Reshaping a nanobody against a Vulgatibacter response regulator

The surface this nanobody covers is a leucine-rich patch of helices, edged with acidic side chains and bordered by a loop carrying a proline and a phenylalanine. It belongs to a two-component response regulator from Vulgatibacter.

Target: MHRHRVLLLEDEPELAELLIELLADLSYEVERAATMSEALSSLSKSTPCAIVADLTLPDVARADVVTRLRTRSKGASIVLMSAISSQDLEALGKREGVDGVIAKPFDLEHFERSIVLACRHEAREEAESEAEQQNV

Starting nanobody: QVQLVETGGGLVQAGGSLRLSCATSGFTVSDYVSGWYRQAPGKERELVASIYRKGLTQYADSVKGRFTISRDNAKNTISLEMNSLKPDDTAVYYCNIQGFRGGYTSNWGQGTQVTVSS

The predicted pose of the binder on its target:
């Protein structure tokens, strides 16, 4: 039995519904948490392949989002989402060592690639196998 | 045969308004995610507005409050109303549709030029 489950941490209901639909179109099962407290409760019960987390949440400071998730993530990949500039989000993601970042608004190709890579079920070696088509 | 054709571009003074239209054919527009992208000379193409199947919209911060995306499902059109235009809005604007039907798909129009003079 395998797990293709994503924990979505997003407090805005309309955006959460959109993201659930997009992830379902990619064949993921989605659990939504509207708060950090809900996310940590979910992580205590099972480990998703990836956590997709908005940085703006009602019960945690932005600077603490990754640290709080890691208390219970148990190796689940973390992808951050934010409307801050792409440059600032990339820098934050690198500093925190997360597995991906998605600036809002996002196009669907970048969204798909980020989730697939974070969840790892199709991510390994894909770039290297494409590069190996040239013979000696 | 999927087609997207943009109209409504042109030259406008800063502070002015334009309305772009994207006529679509060969598919049902409400089945896809629709968007407007723009590309200025020497820059990468950027997403400025999206509208989803249920009508939720998203905007780049640089255009939020000034641009409005809409969709007319009966006419199969996607529109971008642009107000309070700035010289930095000068670009070729493209309409686009995307979906995940058994994999990622994307279709583009040919683009329409918007030039905002100071």
């Amino acid at each position: 039995m395998h797990r293709h489950r994503v924990l979505l941490l997003e407090d805005e209901p309309e955006l959460a519904e959109l993201l659930i639909e997009l992830l379902a179109d990619l064949s993921y099962e989605v659990e939504r948490a509207a708060t950090m407290s809900e996310a940590l409760s979910s992580l205590s019960k099972s480990t998703p392949c990836a956590i997709v987390a908005d940085l703006t949440l009602p019960d945690v400071a932005r600077a603490d989002v990754v640290t709080r998730l890691r208390t219970r993530s148990k190796g689940a990949s973390i992808v951050l989402m934010s409307a801050i500039s792409s440059q600032d989000l990339e820098a934050l993601g690198k500093r925190e060592g997360v597995d991906g970042v998605i600036a809002k608004p996002f196009d669907l190709e970048h969204f798909e690639r980020s989730i697939v890579l974070a969840c790892r079920h199709e991510a390994r070696e894909e770039a290297e196998s494409e590069a190996e088509q040239q013979n000696v | 045969q999927v087609q997207l054709v943009e109209t409504g571009g042109g030259l406008v003074q800063a502070g002015g308004s334009l309305r772009l239209s994207c006529a679509t054919s060969g598919f049902t527009v409400s089945d896809y995610v629709s968007g407007w992208y723009r590309q200025a000379p020497g820059k990468e193409r950027e997403l400025v507005a999206s509208i989803y199947r249920k009508g939720l919209t998203q905007y780049a911060d640089s255009v939020k409050g000034r641009f409005t995306i809409s969709r007319d499902n009966a006419k199969n059109t996607i529109s971008l109303e642009m107000n309070s235009l700035k010289p930095d809005d000068t670009a070729v604007y493209y309409c686009n549709i995307q979906g995940f039907r058994g994999g990622y798909t994307s279709n583009w129009g040919q683009g329409t030029q918007v030039t905002v003079s100071s």

Numbering runs sequentially along each chain, without an antibody scheme. Every structure and verdict here reflects a computed view of the interface, not a measurement. Each variant is compared with the baseline, the best design so far.

What do L56R and F100Y do to the starting nanobody?

Prediction: The calculation strongly disfavors them and finds no reliable pose. Originally, Leu56 in CDR2 rests against the target's Glu14, Leu15 and Leu18, while Phe100 in CDR3 meets its Leu22, Asp25, Leu26, Leu108 and Glu112. Both mutations bring polar groups toward leucines, and either could be responsible.

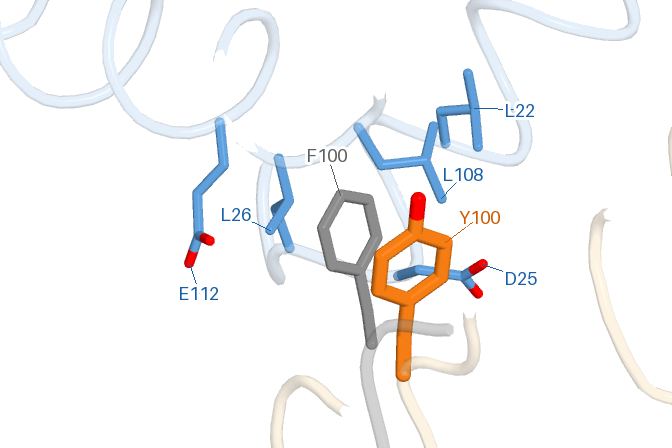
F100Y on the earlier pose near target Leu22, Asp25 and Leu108, with the old side chain gray, the new one orange and target residues blue. Only one of the repeated predictions is pictured each time, with dashes for its possible hydrogen bonds; the discussion ignores those that don't recur across predictions.

What if F100Y is paired with Y52K instead?

Prediction: This variant comes out far behind, with no dependable placement. The binder's Tyr52, in CDR2, lies against target Leu18. Lysine replaces that ring with a flexible, charged chain, plausibly a poor partner for leucine, though F100Y remains a suspect too.

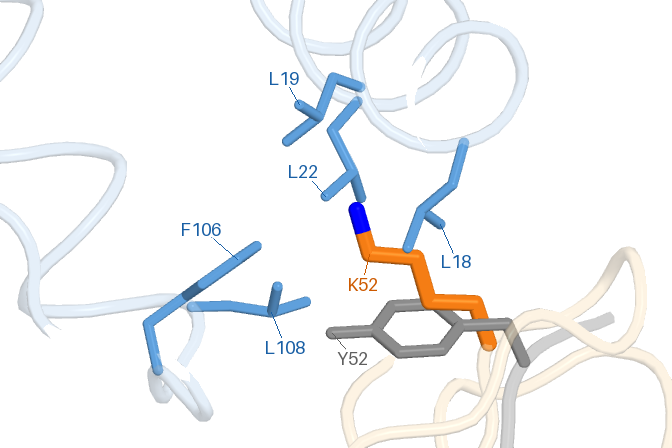
Y52K on the earlier pose, near target Leu18, Leu22 and Phe106.

How do Y52V and Q58L fare?

Prediction: They are strongly disfavored, and the complex is left uncertain. The binder's Gln58, also in CDR2, only grazes target Leu15 and the loop from Lys104 to Phe106. Valine keeps position 52 hydrophobic but may be too short to reach target Leu18.

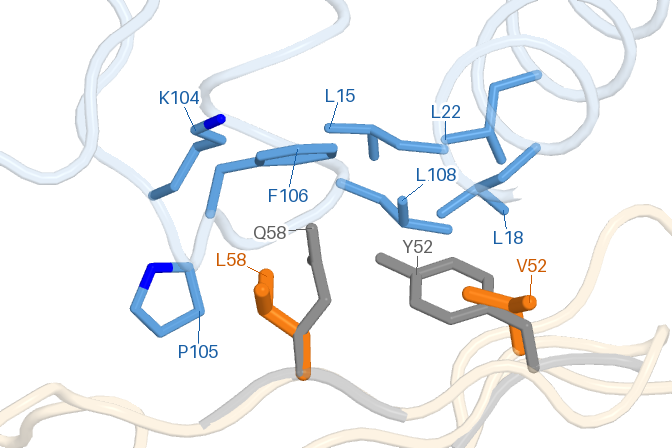
Q58L and Y52V on the earlier pose, near target Leu15, Leu18 and Phe106.

What about Q58G with Q98E?

Prediction: The pair falls far behind, without a credible pose. Gln98 in CDR3 lies against target Leu108 and hydrogen bonds to its backbone. Glutamate would put a negative charge near the target's Asp107 and Glu109, a possible source of repulsion, while glycine strips away the side chain at 58.

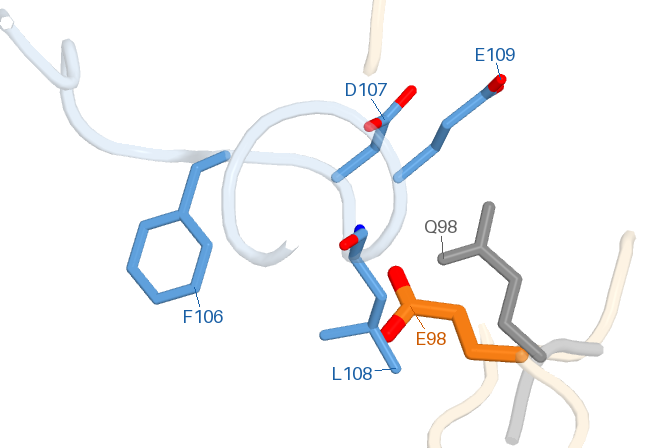
Q98E on the earlier pose, near target Asp107, Leu108 and Glu109.

Where do R53L and Q58M leave the design?

Prediction: It comes out ahead and becomes the baseline. Met58 settles against target Leu15, Lys104, Pro105 and Phe106, which glutamine only brushed, and its flexible, nonpolar chain plausibly suits that surface. In CDR2, Leu53 skims target Glu21, where arginine had no lasting contact. The binder's Tyr52 gains a hydrogen bond to the backbone of target Phe106, while its Lys54 loses salt bridges to target Glu17 and Glu21. Neither mutation can be credited alone.

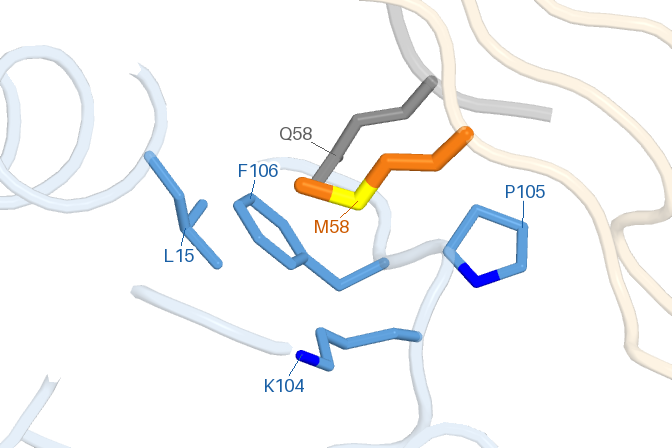
Q58M beside target Leu15, Lys104, Pro105 and Phe106.

What happens with Y52D and Y59L?

Prediction: The calculation puts them far behind and settles on no clear pose. The binder's Tyr59 has only a glancing contact with target Lys104 and Pro105. Its Tyr52, however, now lies against target Leu18 and Phe106, and a short, charged aspartate is unlikely to preserve that packing or the backbone hydrogen bond.

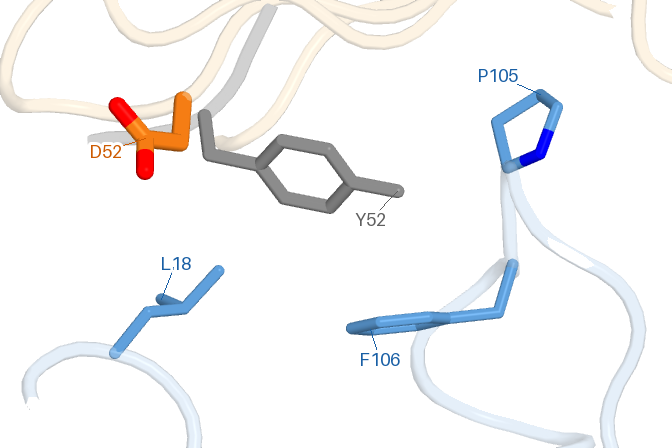
Y52D on the earlier pose, near target Leu18, Pro105 and Phe106.

How does the interface respond to T57I and F100N?

Prediction: This variant is favored, and both mutations carry forward. Asn100 trades the ring's packing against target Leu22, Asp25 and Leu108 for a hydrogen bond to Asp25. Its CDR3 neighbors may compensate: Tyr104 reaches target Leu26 and hydrogen bonds to the backbone of Leu22, while Gln98 adds a hydrogen bond to target Asp107. Position 57 in CDR2 makes no persistent contact either way, so the contacts cannot explain any part it plays.

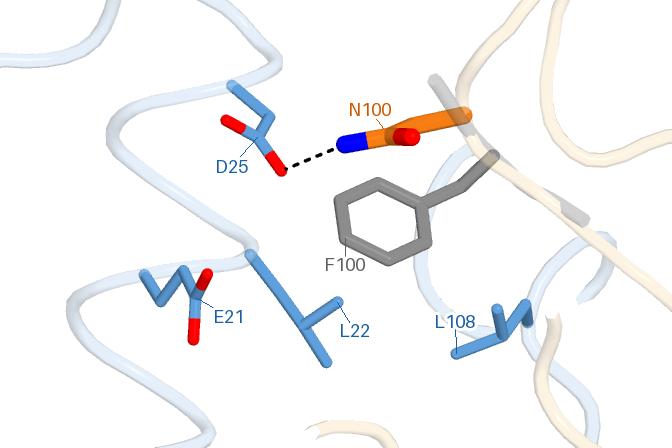
F100N beside target Glu21, Leu22, Asp25 and Leu108.

What comes of K54R with Q98E?

Prediction: The combination is heavily disfavored, leaving no trustworthy pose. Lys54 in CDR2 only grazes target Glu21 in this baseline, and arginine keeps its charge. Q98E looks more disruptive, since glutamate cannot donate glutamine's hydrogen bond to target Asp107 and may repel it.

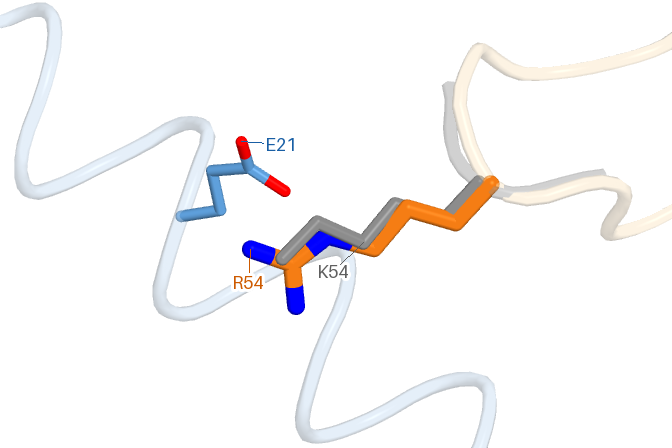
K54R on the earlier pose, near target Glu21.

And Y52L with Y104W?

Prediction: They land far behind, with the binder's placement unresolved. Leucine at 52 lacks the ring and hydroxyl that tyrosine offers the target around Phe106. Tryptophan enlarges the binder's Tyr104, which hydrogen bonds to the target's Leu22 backbone and contacts its Leu26, Leu108, Glu109 and Glu112. Either change could upset the fit.

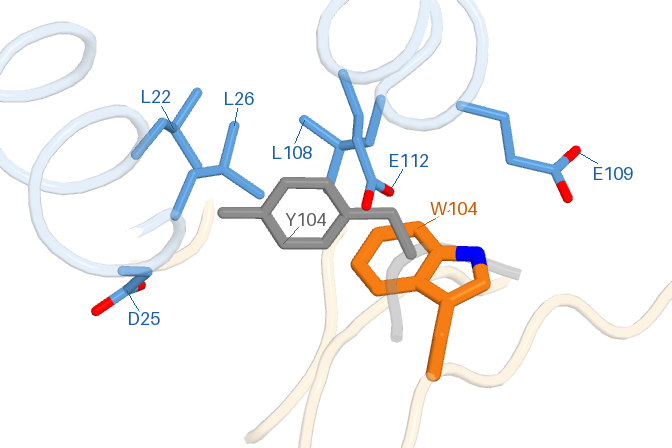
Y104W on the earlier pose, near target Leu22, Leu26 and Leu108.

How do M58L and Q98E compare with the baseline?

Prediction: The calculation strongly disfavors them and yields no convincing complex. Branched leucine may follow the target's Lys104 to Phe106 loop less well than methionine. Q98E again accompanies a steep drop, consistent with repulsion from target Asp107, though it is never tested alone.

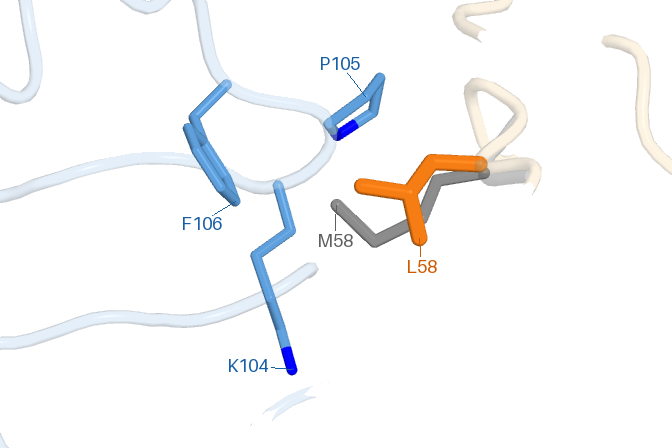
M58L on the earlier pose, near target Lys104, Pro105 and Phe106.

What if G99S accompanies N100F, restoring the ring?

Prediction: The pair comes out ahead and joins the baseline. Phe100 exchanges asparagine's hydrogen bond for packing across target Leu22, Asp25, Leu26, Leu108, Phe111 and Glu112. Ser99 brushes target Leu108, where glycine had no stable contact. The binder's Arg101 gains salt bridges to target Glu21 and Asp25, and its framework Tyr37 now rests against target Asp107. These gains apparently outweigh hydrogen bonds lost from the binder's Tyr37, Gln98 and Tyr104.

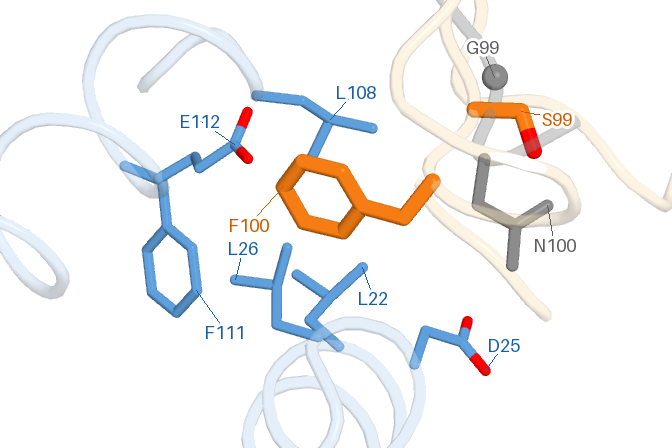
N100F and G99S beside target Leu22, Leu26, Leu108 and Phe111.

What do S99T and F100G do at the same positions?

Prediction: They are disfavored. Neither new residue keeps a steady hold on the target, and the binder's Arg101 loses its salt bridges. Its Tyr104 picks up contacts with target Leu22, Leu26 and Glu112, seemingly too little to replace the ring.

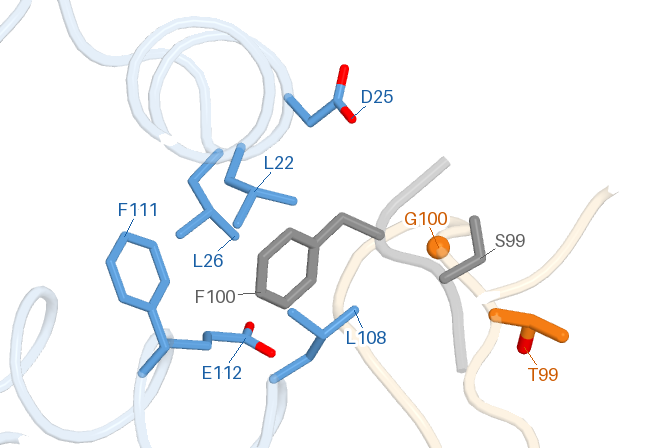
F100G and S99T beside target Leu22, Leu26 and Leu108.

How does L53Q fare with R101D?

Prediction: The variant comes out far behind and adopts a different pose. Leu53 lies against target Leu18 and Glu21, whereas Gln53 ends up against target Leu108, hydrogen bonded to Asp107. Asp101 loses arginine's salt bridges to target Glu21 and Asp25, and repulsion there may encourage the shift.

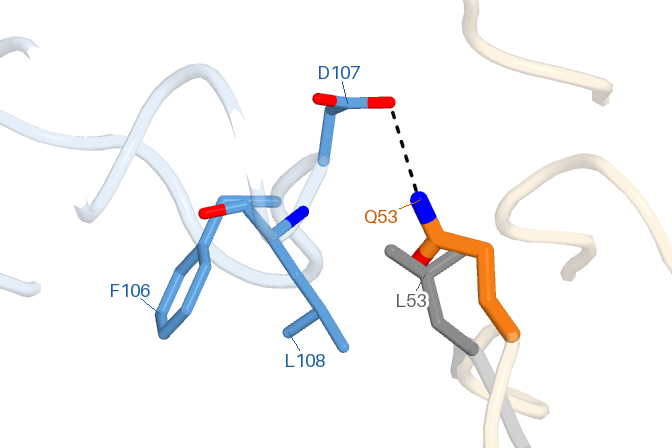
L53Q near target Phe106, Asp107 and Leu108, with the old binder laid onto the new pose.

What about L56E with Y104L?

Prediction: The calculation disfavors this pair. Leu104 keeps tyrosine's contacts with target Leu108 and Glu109. Glu56 retains target Leu18 but loses Glu14 and Leu15, perhaps because like charges repel. The binder's Arg101 salt bridges also disappear, although its Tyr37 gains a hydrogen bond to target Asp107.

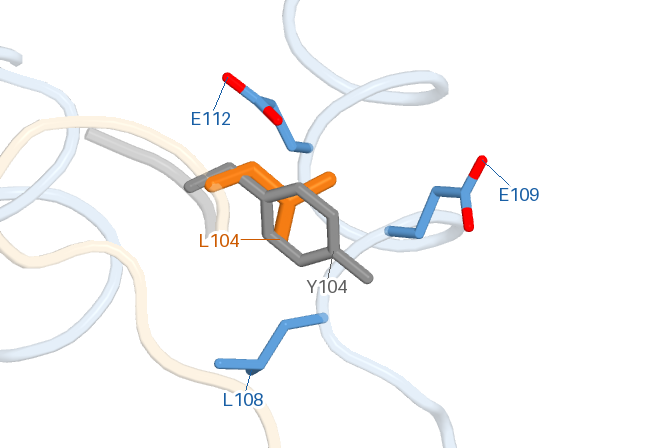
Y104L beside target Leu108, Glu109 and Glu112.

What follows from F100V and Y104W?

Prediction: The variant comes out behind. Val100 only skims the patch that phenylalanine covers. Trp104 leaves target Glu109 and spreads over Leu22, Leu26, Leu108, Phe111 and Glu112, hydrogen bonding to Asp25. The binder's Tyr37 and Gln98 also gain hydrogen bonds to target Asp107, so the contacts alone do not explain the decline.

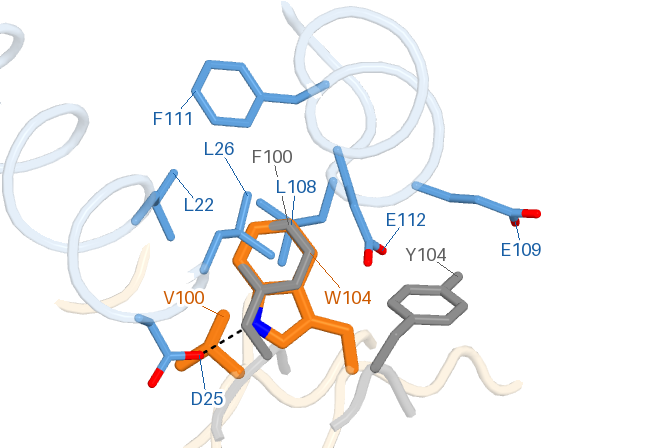
Y104W and F100V beside target Leu22, Asp25, Leu108 and Phe111.

The best design carries R53L, T57I, Q58M and G99S, with Phe100 restored, and comes out far ahead of the start in the prediction.

Final nanobody: QVQLVETGGGLVQAGGSLRLSCATSGFTVSDYVSGWYRQAPGKERELVASIYLKGLIMYADSVKGRFTISRDNAKNTISLEMNSLKPDDTAVYYCNIQSFRGGYTSNWGQGTQVTVSS

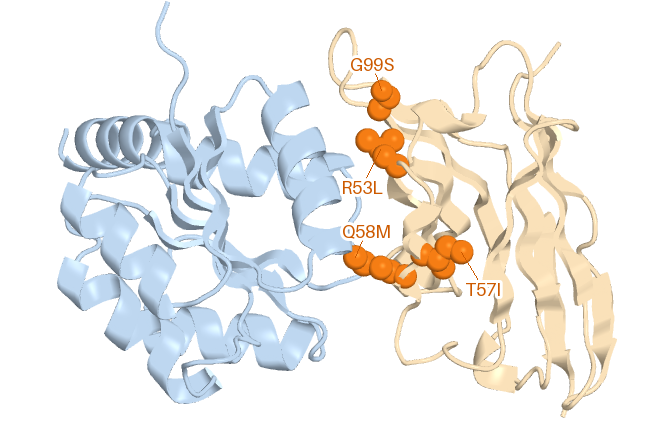
The final complex, with the target pale blue, the binder pale orange and side chains that differ from the start as orange spheres.

Against this target, the predictions favor covering the leucines and the neighboring loop with largely nonpolar side chains. In CDR2, that means Leu53, Leu56 and Met58 alongside Tyr52, which combines packing with a hydrogen bond to the target's Phe106 backbone. The binder's Val33, Tyr37 and Leu47 extend the cover from target Pro105 to Leu108. In CDR3, neutral Gln98 and aromatic Phe100 and Tyr104 gather around target Leu108, although Asn100 is also workable in a variant with T57I. The acidic rim suits positive charge: in the final model, the binder's Lys54 pairs with target Glu17 and Glu21, and its Arg101 with Glu21 and Asp25.

The calculations disfavor variants that replace the binder's Tyr52, put glycine, valine or tyrosine at 100, or place acids at 56, 98 or 101. Because the mutations come in pairs, each of these single-position lessons remains an inference.